User: What does the starting design look like, and how does it sit on its target, a bacterial CoA pyrophosphatase?

Target: MTSFLGLPSDLTDRLARHAANTSLREFRSPHLPGERRISAAVLMPLIHRDDQWHLIYTLRSSLLHDHSGQVSFPGGSREPQDQDIIATALRESQEEIGLNPQSVTVLGCLADMDMVTRFKVTPVVGVCEWPTGLTINPDEVDRVFSIPIDWLADEQNHYSRVLTHNGMDIEAVYFKPYDGETVWGATAMMTVALLSLFDQAP

Starting binder: MKVRVFVNEDGDLFLNFDGPFNLESEEEIEEIVEAISEFLDLSEEEAEQLAEAFKEMARKGYKNLEKKYVFITIKRR

Predicted structure:
């Protein structure tokens, strides 16, 4: 089992348990008959710098039709040449931000996100080194940046509120802006899921 | 049932339902919309947009959103 100083020593096992919890996720949630599923992946890149861990994010190009200007992880749809879904995440990261797939140590995946729009998104978690001379594809990405894990985990930097209405619990999570960018939506949900695996160290 | 909500300042919602949500039931749509509207302090017009988004999914043939992730845009303000 690969371990990195400052990350939970059993993070790979925690990821495997999170990914395996698919039977609970699929309960009572059928897709339309005959609906073809579209597999996609993102890479959640962990980088160690300035004596702390960061997650790397992208700002989607303002030229894109869907989700333009949103903070996201690098990623995209699986293509026939991808050996598996992990290969999809690595290929898309190279295409979008120039991240060398061979420089990434994959730790595992979070549980798939099953979208109403027939997308099934696999969040792949990997440790990488920020390459000097990063090559951003400006047609897809306006900016690449990182956020410290300690900042994301600090309760001063996100708000979580629960309201109960007619036996229904509504939970919202809202991050403060970091350096002018706001993590929200699917990206925030994946971030929160990963943070939940970073339980307090002894 | 638990509903997880992520919202931005532009009125986009990202929702996940940890329990049955039957889109064929107008009563369940109304209950979900009321809960989200109270939580987010949505105006009557904003709540109507959210309700219509769920009804449109029902018209497309979706029946249950349990464990699904849903992106919905409403106009805020």

Expert: Every structure and outcome here is computed, not measured. This 77-residue minibinder pairs its first strand with the target's strand around Glu171, and its third with the backbone at Asp114 and Val116. The binder's Phe6 and Phe14 cover the target's Met189, while its first helix rests on Leu163, His165 and Ile170. Each round is compared with the template, the best design so far.

User: The binder's Asn8 lies against the target's Trp184, and Lys68 touches Val116 and forms a salt bridge with Asp114. Can Asn8Ile/Lys68Leu out-bind the template?

Expert: No, it is predicted to fall far short, with no reliable placement on the target. Leucine cannot keep the salt bridge, which may matter, but the two substitutions cannot be separated.

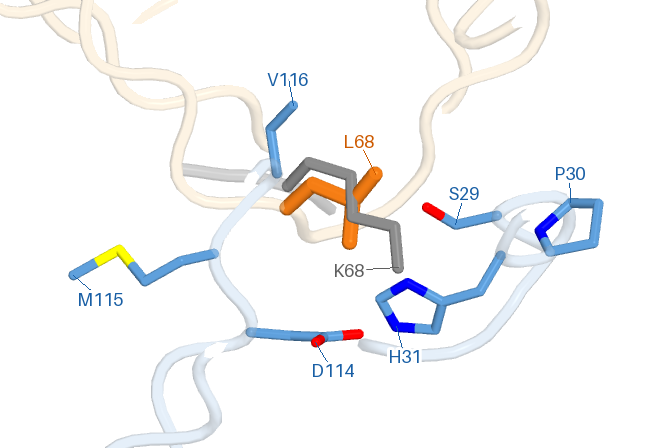
Lys68Leu, overlaid on the earlier pose near the target's Asp114 and Val116, with the old side chain gray, the new orange and target residues blue. These views use one predicted model apiece and draw its polar contacts as dashes; only those that persist from model to model count as bonds in the text.

User: Val3 touches the target's Met168 and Ile170 and pairs with Asp169 and Glu171; Met57 has no lasting contact. Would Val3Ile/Met57Phe help or hurt?

Expert: Help, by prediction, and this becomes the template. Ile3 keeps the pairing and the Ile170 contact, while Phe57 reaches the target's Val116. Added hydrophobic contact is a plausible reason, though either substitution could be responsible.

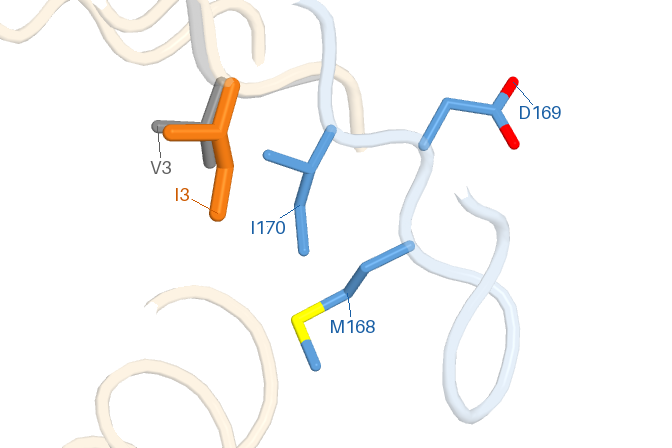
Val3Ile beside the target's Met168, Asp169 and Ile170.

User: Lys60 only grazes the target's Leu32. Is Lys60Gln likely to make the binder stickier?

Expert: Yes, it is predicted to be stickier, and it is carried forward. Gln60 hydrogen-bonds to the target's Val116 backbone and rests against Arg118. The pose shifts, bringing the binder's Phe6 onto Val192 and Val7 into a backbone bond with Gly185. A neutral amide probably suits an arginine neighbor better than a positive lysine does.

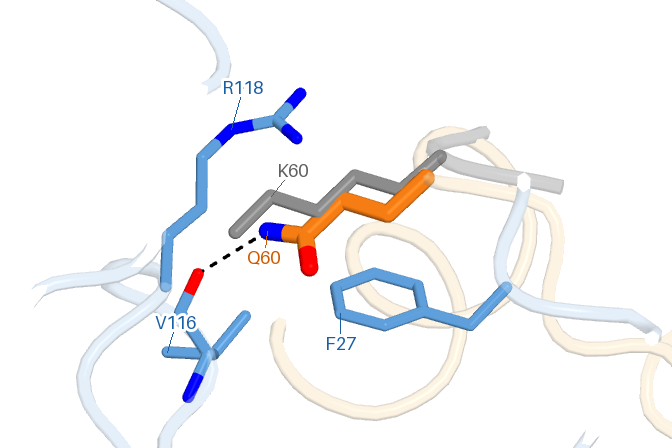
Lys60Gln near the target's Phe27, Val116 and Arg118, with the old binder overlaid on the new pose.

User: Phe6 covers the target's Gly185, Ala188, Met189 and Val192. Phe71 touches Met113 and Met115 and pairs with Asp114. Can Phe6Leu/Phe71Lys be regarded as beneficial?

Expert: No, it is predicted to be detrimental. The pose moves, leaving Leu6 on the target's Val173, Trp184 and Met189, while Lys71 hydrogen-bonds to His67 and loses the strand pairing. Both nonpolar patches may prefer a ring.

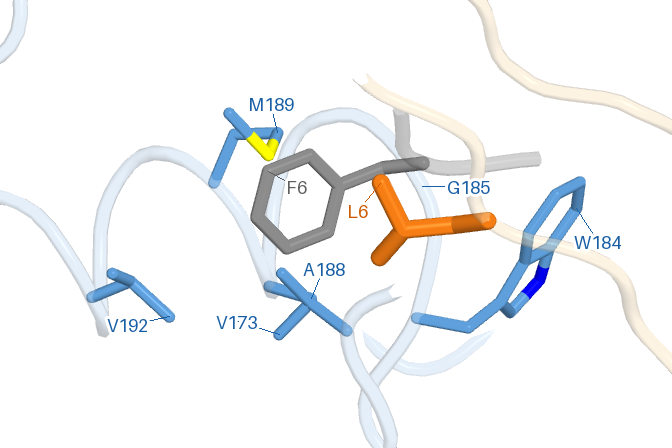
Phe6Leu among the target's Val173, Trp184, Met189 and Val192.

User: Val5 and Val7 make backbone hydrogen bonds to the target's Glu171 and Gly185, respectively. Can Val5Thr/Val7Ala beat the template?

Expert: No, predicted binding is far weaker, and no trustworthy pose emerges. Those bonds need no particular side chain, so a more polar threonine and a smaller alanine may instead undermine the strand presenting them.

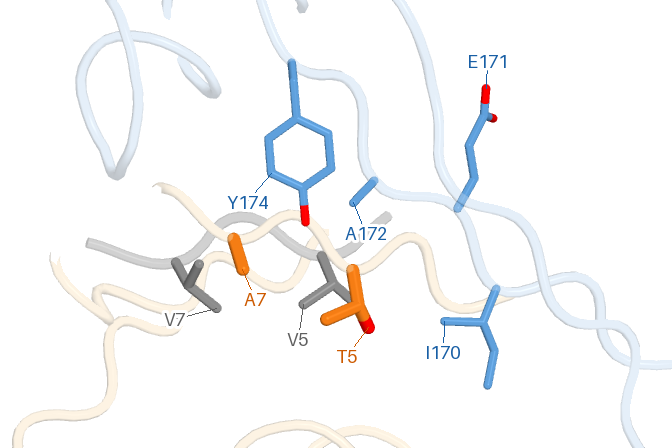
Val5Thr/Val7Ala, overlaid on the earlier pose near the target's Ile170, Glu171, Ala172 and Tyr174.

User: Val5 pairs with the target's Glu171, and Gln60 engages Val116 and Arg118. Would Val5Leu/Gln60Phe help or hurt?

Expert: It is expected to hurt badly. Leu5 keeps its pairing and adds the target's Ile170 and Ala172, but Phe60 touches only Leu32, and the pose shifts. Losing the glutamine's hydrogen bond is a likely cost, although leucine may contribute.

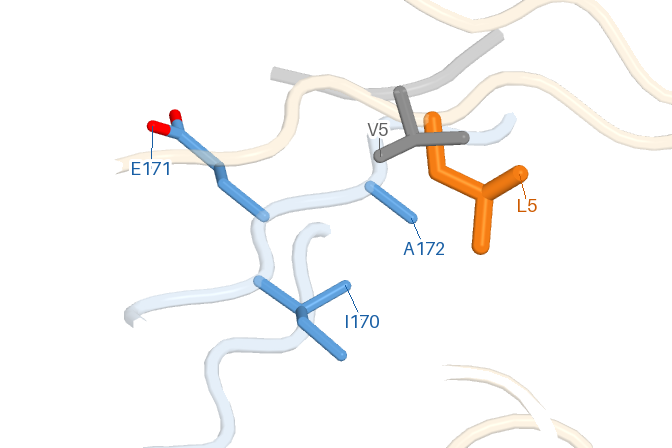
Val5Leu against the target's Ile170, Glu171 and Ala172.

User: Phe14 sits on the target's Met113, Gly185, Ala186 and Met189. Is Phe14Trp likely to be stickier?

Expert: No, predicted binding is about unchanged, so the template stays. Trp14 keeps those contacts except Met113, and the binder's Val7 loses its bond to Gly185. The patch seems to accept a larger ring without rewarding it.

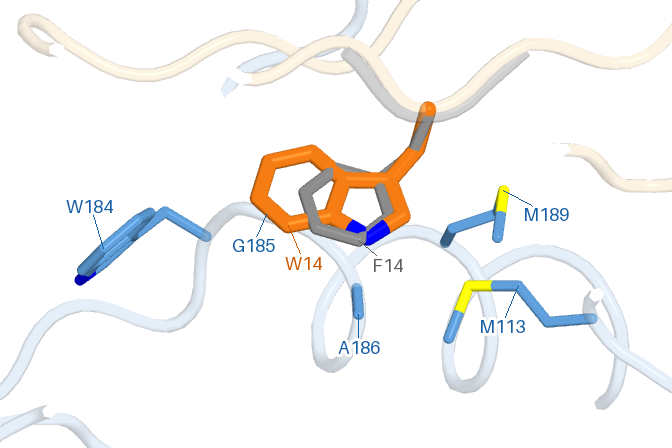
Phe14Trp near the target's Met113, Gly185, Ala186 and Met189.

User: Leu15 just brushes the target's Met189. Is Leu15Trp beneficial?

Expert: No, it is strongly detrimental in the prediction. Trp15 hardly reaches Met189 either, so the contacts explain little. Such a bulky ring might disturb the binder's own packing.

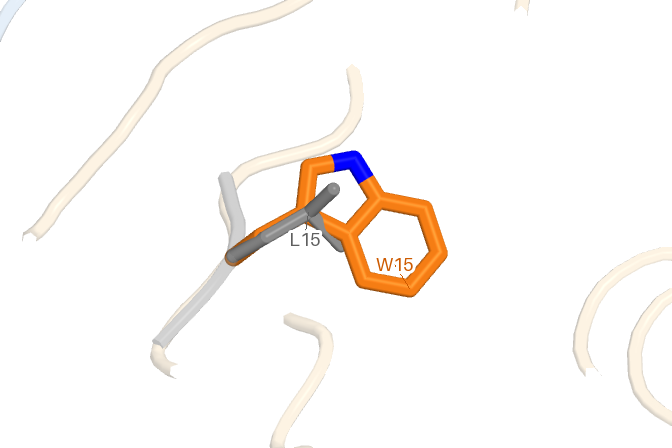
Leu15Trp, with no target residue near enough to draw.

User: The binder's Lys67 makes slight contact with the target's Thr22. Can Lys67Asp out-bind the template?

Expert: No, the two are predicted to tie, and the template stands. Asp67 only skims the target's Asn21 and Thr22. With neutral neighbors and so little contact, charge apparently matters little here.

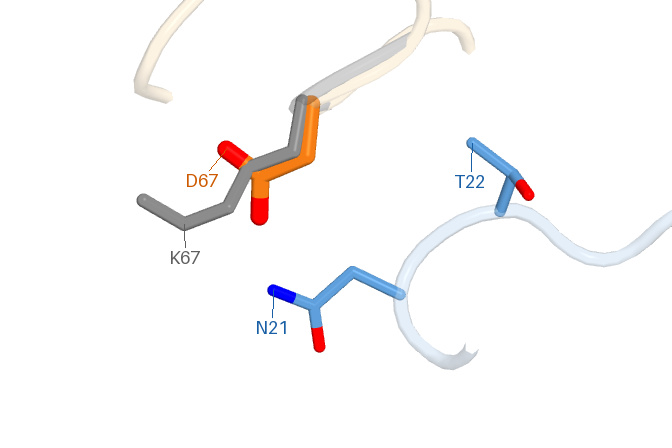
Lys67Asp beside the target's Asn21 and Thr22.

User: Asn8 now grazes the target's His67 and Gly185, while Phe71 touches Met113 and Met115 and pairs with Asp114. Would Asn8Asp/Phe71His help or hurt?

Expert: The prediction is that it helps, making this the new template. Asp8 remains marginal, near the target's His67, Gln70, Trp184 and Gly185. His71 keeps its predecessor's contacts and adds a backbone bond to Val116. A smaller ring may let the strands pair more fully, but neither substitution is tested alone.

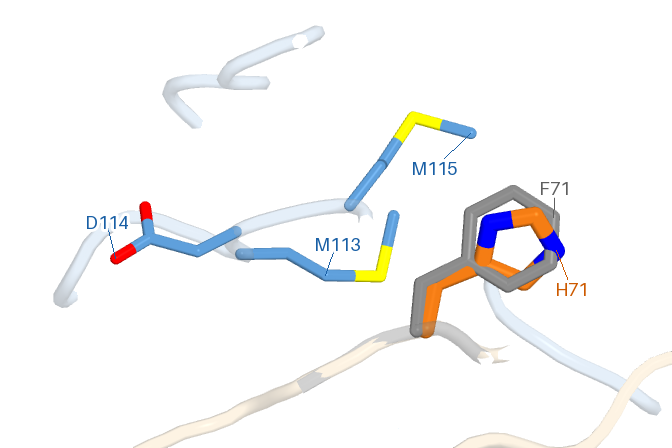
Phe71His against the target's Met113, Asp114 and Met115.

User: The binder's Ile32 scarcely meets the target's Met168. Is Ile32Val likely to add stickiness?

Expert: No, modelled binding stays about level, and the substitution is not kept. Val32 is just as peripheral to Met168, so the missing methyl group probably costs little.

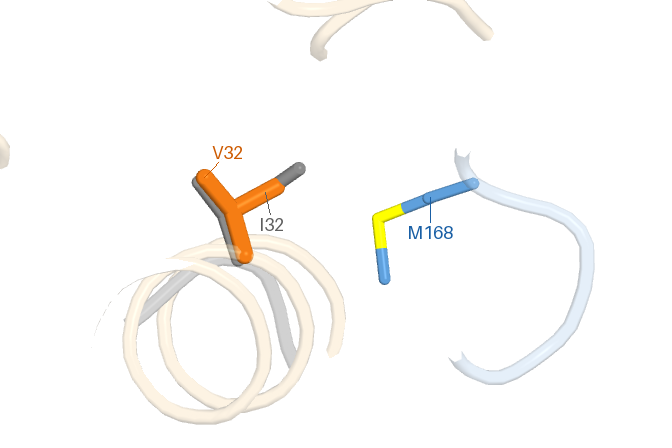
Ile32Val near the target's Met168.

User: Val7 bonds to the target's Gly185 through its backbone, and Ala53 lightly touches Val116. Does Val7Ala/Ala53Val benefit engagement?

Expert: No, the predicted loss is large. Ala7 gives up that bond and only brushes the target's Tyr174, while Val53 has no stable contact. The binder's Gln60 also loses Arg118, and His71 its bond to Val116. Both variants containing Val7Ala fare very poorly, which casts suspicion on it without isolating it.

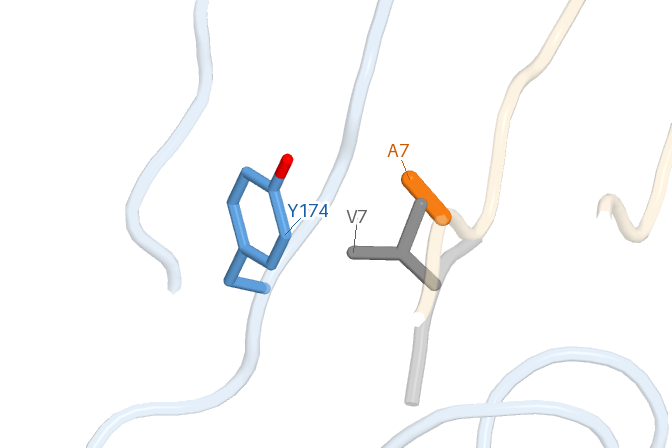
Val7Ala near the target's Tyr174.

User: Glu31 and Ile32 both skim the target's Met168. Can Glu31Asp/Ile32Val outdo the template?

Expert: No, it ties in the prediction, so nothing is carried forward. Both shorter side chains still graze Met168, suggesting that this edge of the binder's helix tolerates conservative trimming.

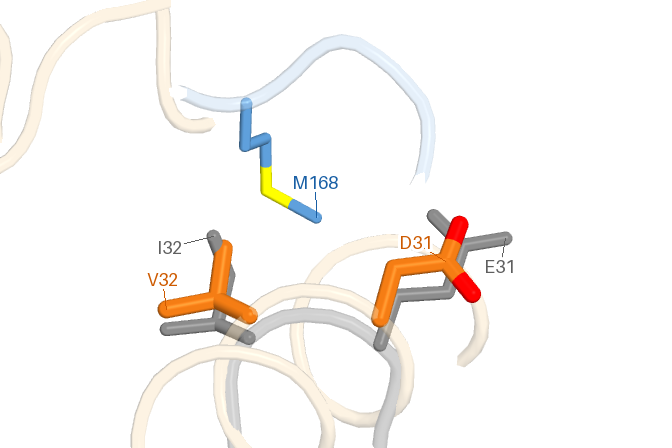
Glu31Asp/Ile32Val beside the target's Met168.

User: Ala35 nestles against the target's His165, Met168 and Ile170. His71 touches Met113 and Met115 and pairs with Asp114 and Val116. Would Ala35His/His71Phe help or hurt?

Expert: Hurt, and the predicted drop is large. His35 loses the target's Ile170, the binder's Glu38 loses its hydrogen bond to His165, and Phe71 leaves the strand for Trp184. Earlier templates accommodate Phe71, so crowding at position 35 is a reasonable suspect, though unproven.

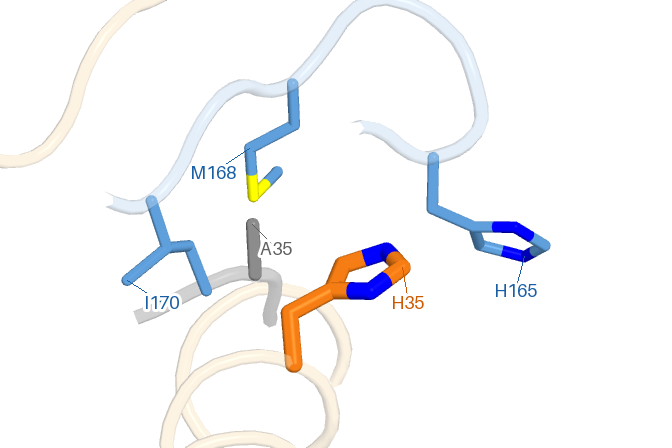
Ala35His among the target's His165, Met168 and Ile170.

User: Glu9 rests on the target's Trp184, and Leu15 is at the fringe of Met189. Is Glu9Lys/Leu15Phe likely to be stickier?

Expert: No, it is expected to bind about the same, and the template holds. Lys9 still rests on Trp184, perhaps because either long side chain can lie along the ring. Phe15 stays marginal, so tryptophan's trouble there may reflect its greater size rather than aromatic character.

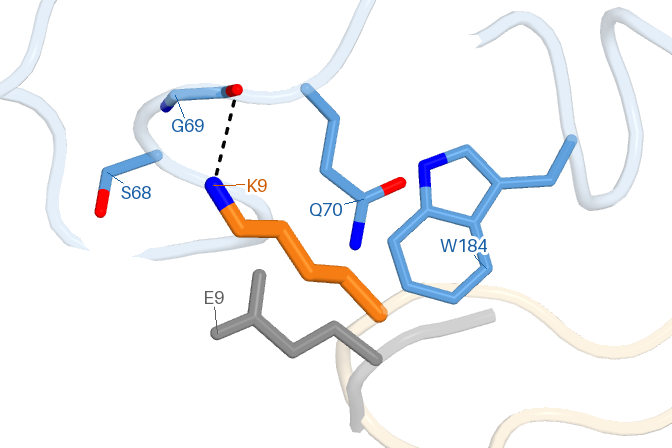
Glu9Lys near the target's Gln70 and Trp184.

User: Phe39 contacts the target's Arg161, Val162, Leu163, Ile170 and Ala172, with a backbone bond to Arg161. Gln60 now hydrogen-bonds to Arg37 and the Val116 backbone and touches Arg118. Is Phe39Gly/Gln60Arg beneficial?

Expert: No, it is computed to be detrimental. Gly39 retains only faint contact with the target's Leu163 and Ile170. Arg60 forms a salt bridge with the target's Glu35 and bonds to the backbone of Val116 and Thr117. Removing the phenyl ring probably costs more than those bonds repay, though arginine could itself be unfavorable.

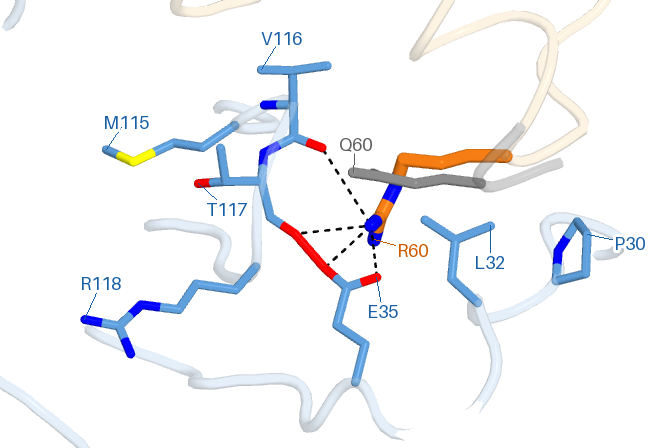
Gln60Arg near the target's Glu35, Val116, Thr117 and Arg118.

User: Ile72 has only glancing contact with the target's Val116. Can Ile72Lys out-bind the template?

Expert: No, it is predicted to fall short. Lys72 makes no persistent contact with the target. So small a contact change explains little; isoleucine may support the binder's third strand in a way lysine cannot.

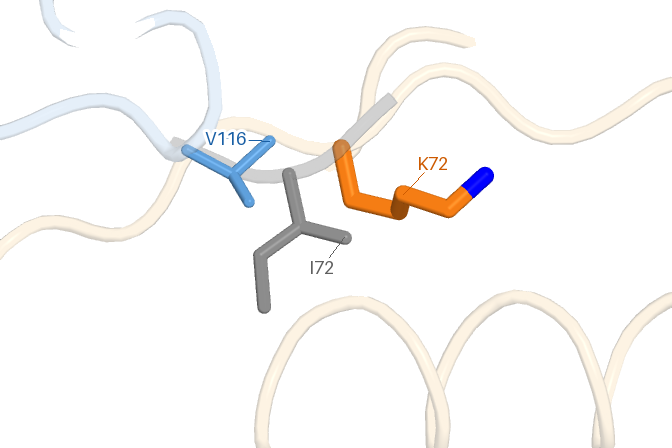
Ile72Lys near the target's Val116.

User: Which design comes out best overall?

Expert: The one carrying Val3Ile/Asn8Asp/Met57Phe/Lys60Gln/Phe71His. It is predicted to bind far better than the start, with a confidently modelled interface.

Final binder: MKIRVFVDEDGDLFLNFDGPFNLESEEEIEEIVEAISEFLDLSEEEAEQLAEAFKEFARQGYKNLEKKYVHITIKRR

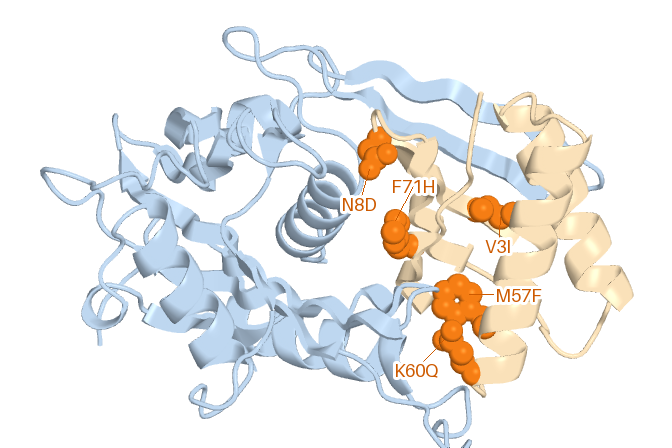
The whole final complex, with the target pale blue, the binder pale orange and side chains that differ from the start as orange spheres.

User: So what does this target want from a binder?

Expert: The predictions favor strand pairing on two sides. The binder's Met1, Ile3 and Val5 pair with the target's Asp169 and Glu171, while Tyr69 and His71 pair with Asp114 and, for His71, Val116. The best design has branched hydrophobic residues at 3, 5 and 7 and a compact ring at 71.

They also favor aromatic rings on the target's nonpolar patches: Phe6 and Phe14 around Met189, Phe39 on Leu163 and Ile170, and Phe57 on Met115 and Val116. A small residue seems to suit binder position 35. Neutral, hydrogen-bonding glutamine at 60, beside the target's Arg37 and Arg118, is the one predicted gain traced to a single substitution. Salt bridges from the binder's Lys2 to Glu171, Glu56 to Arg118 and Lys68 to Asp114 complete the interface.

The clearest things to avoid are tryptophan at 15 and lysine at 72, each predicted to weaken binding on its own despite having little or no target contact. Paired substitutions also caution against shrinking 6, 7 or 39, replacing Val5, enlarging 35, putting lysine at 71 or removing the charge at 68. Binder positions 9, 31, 32 and 67 appear tolerant of the changes tried.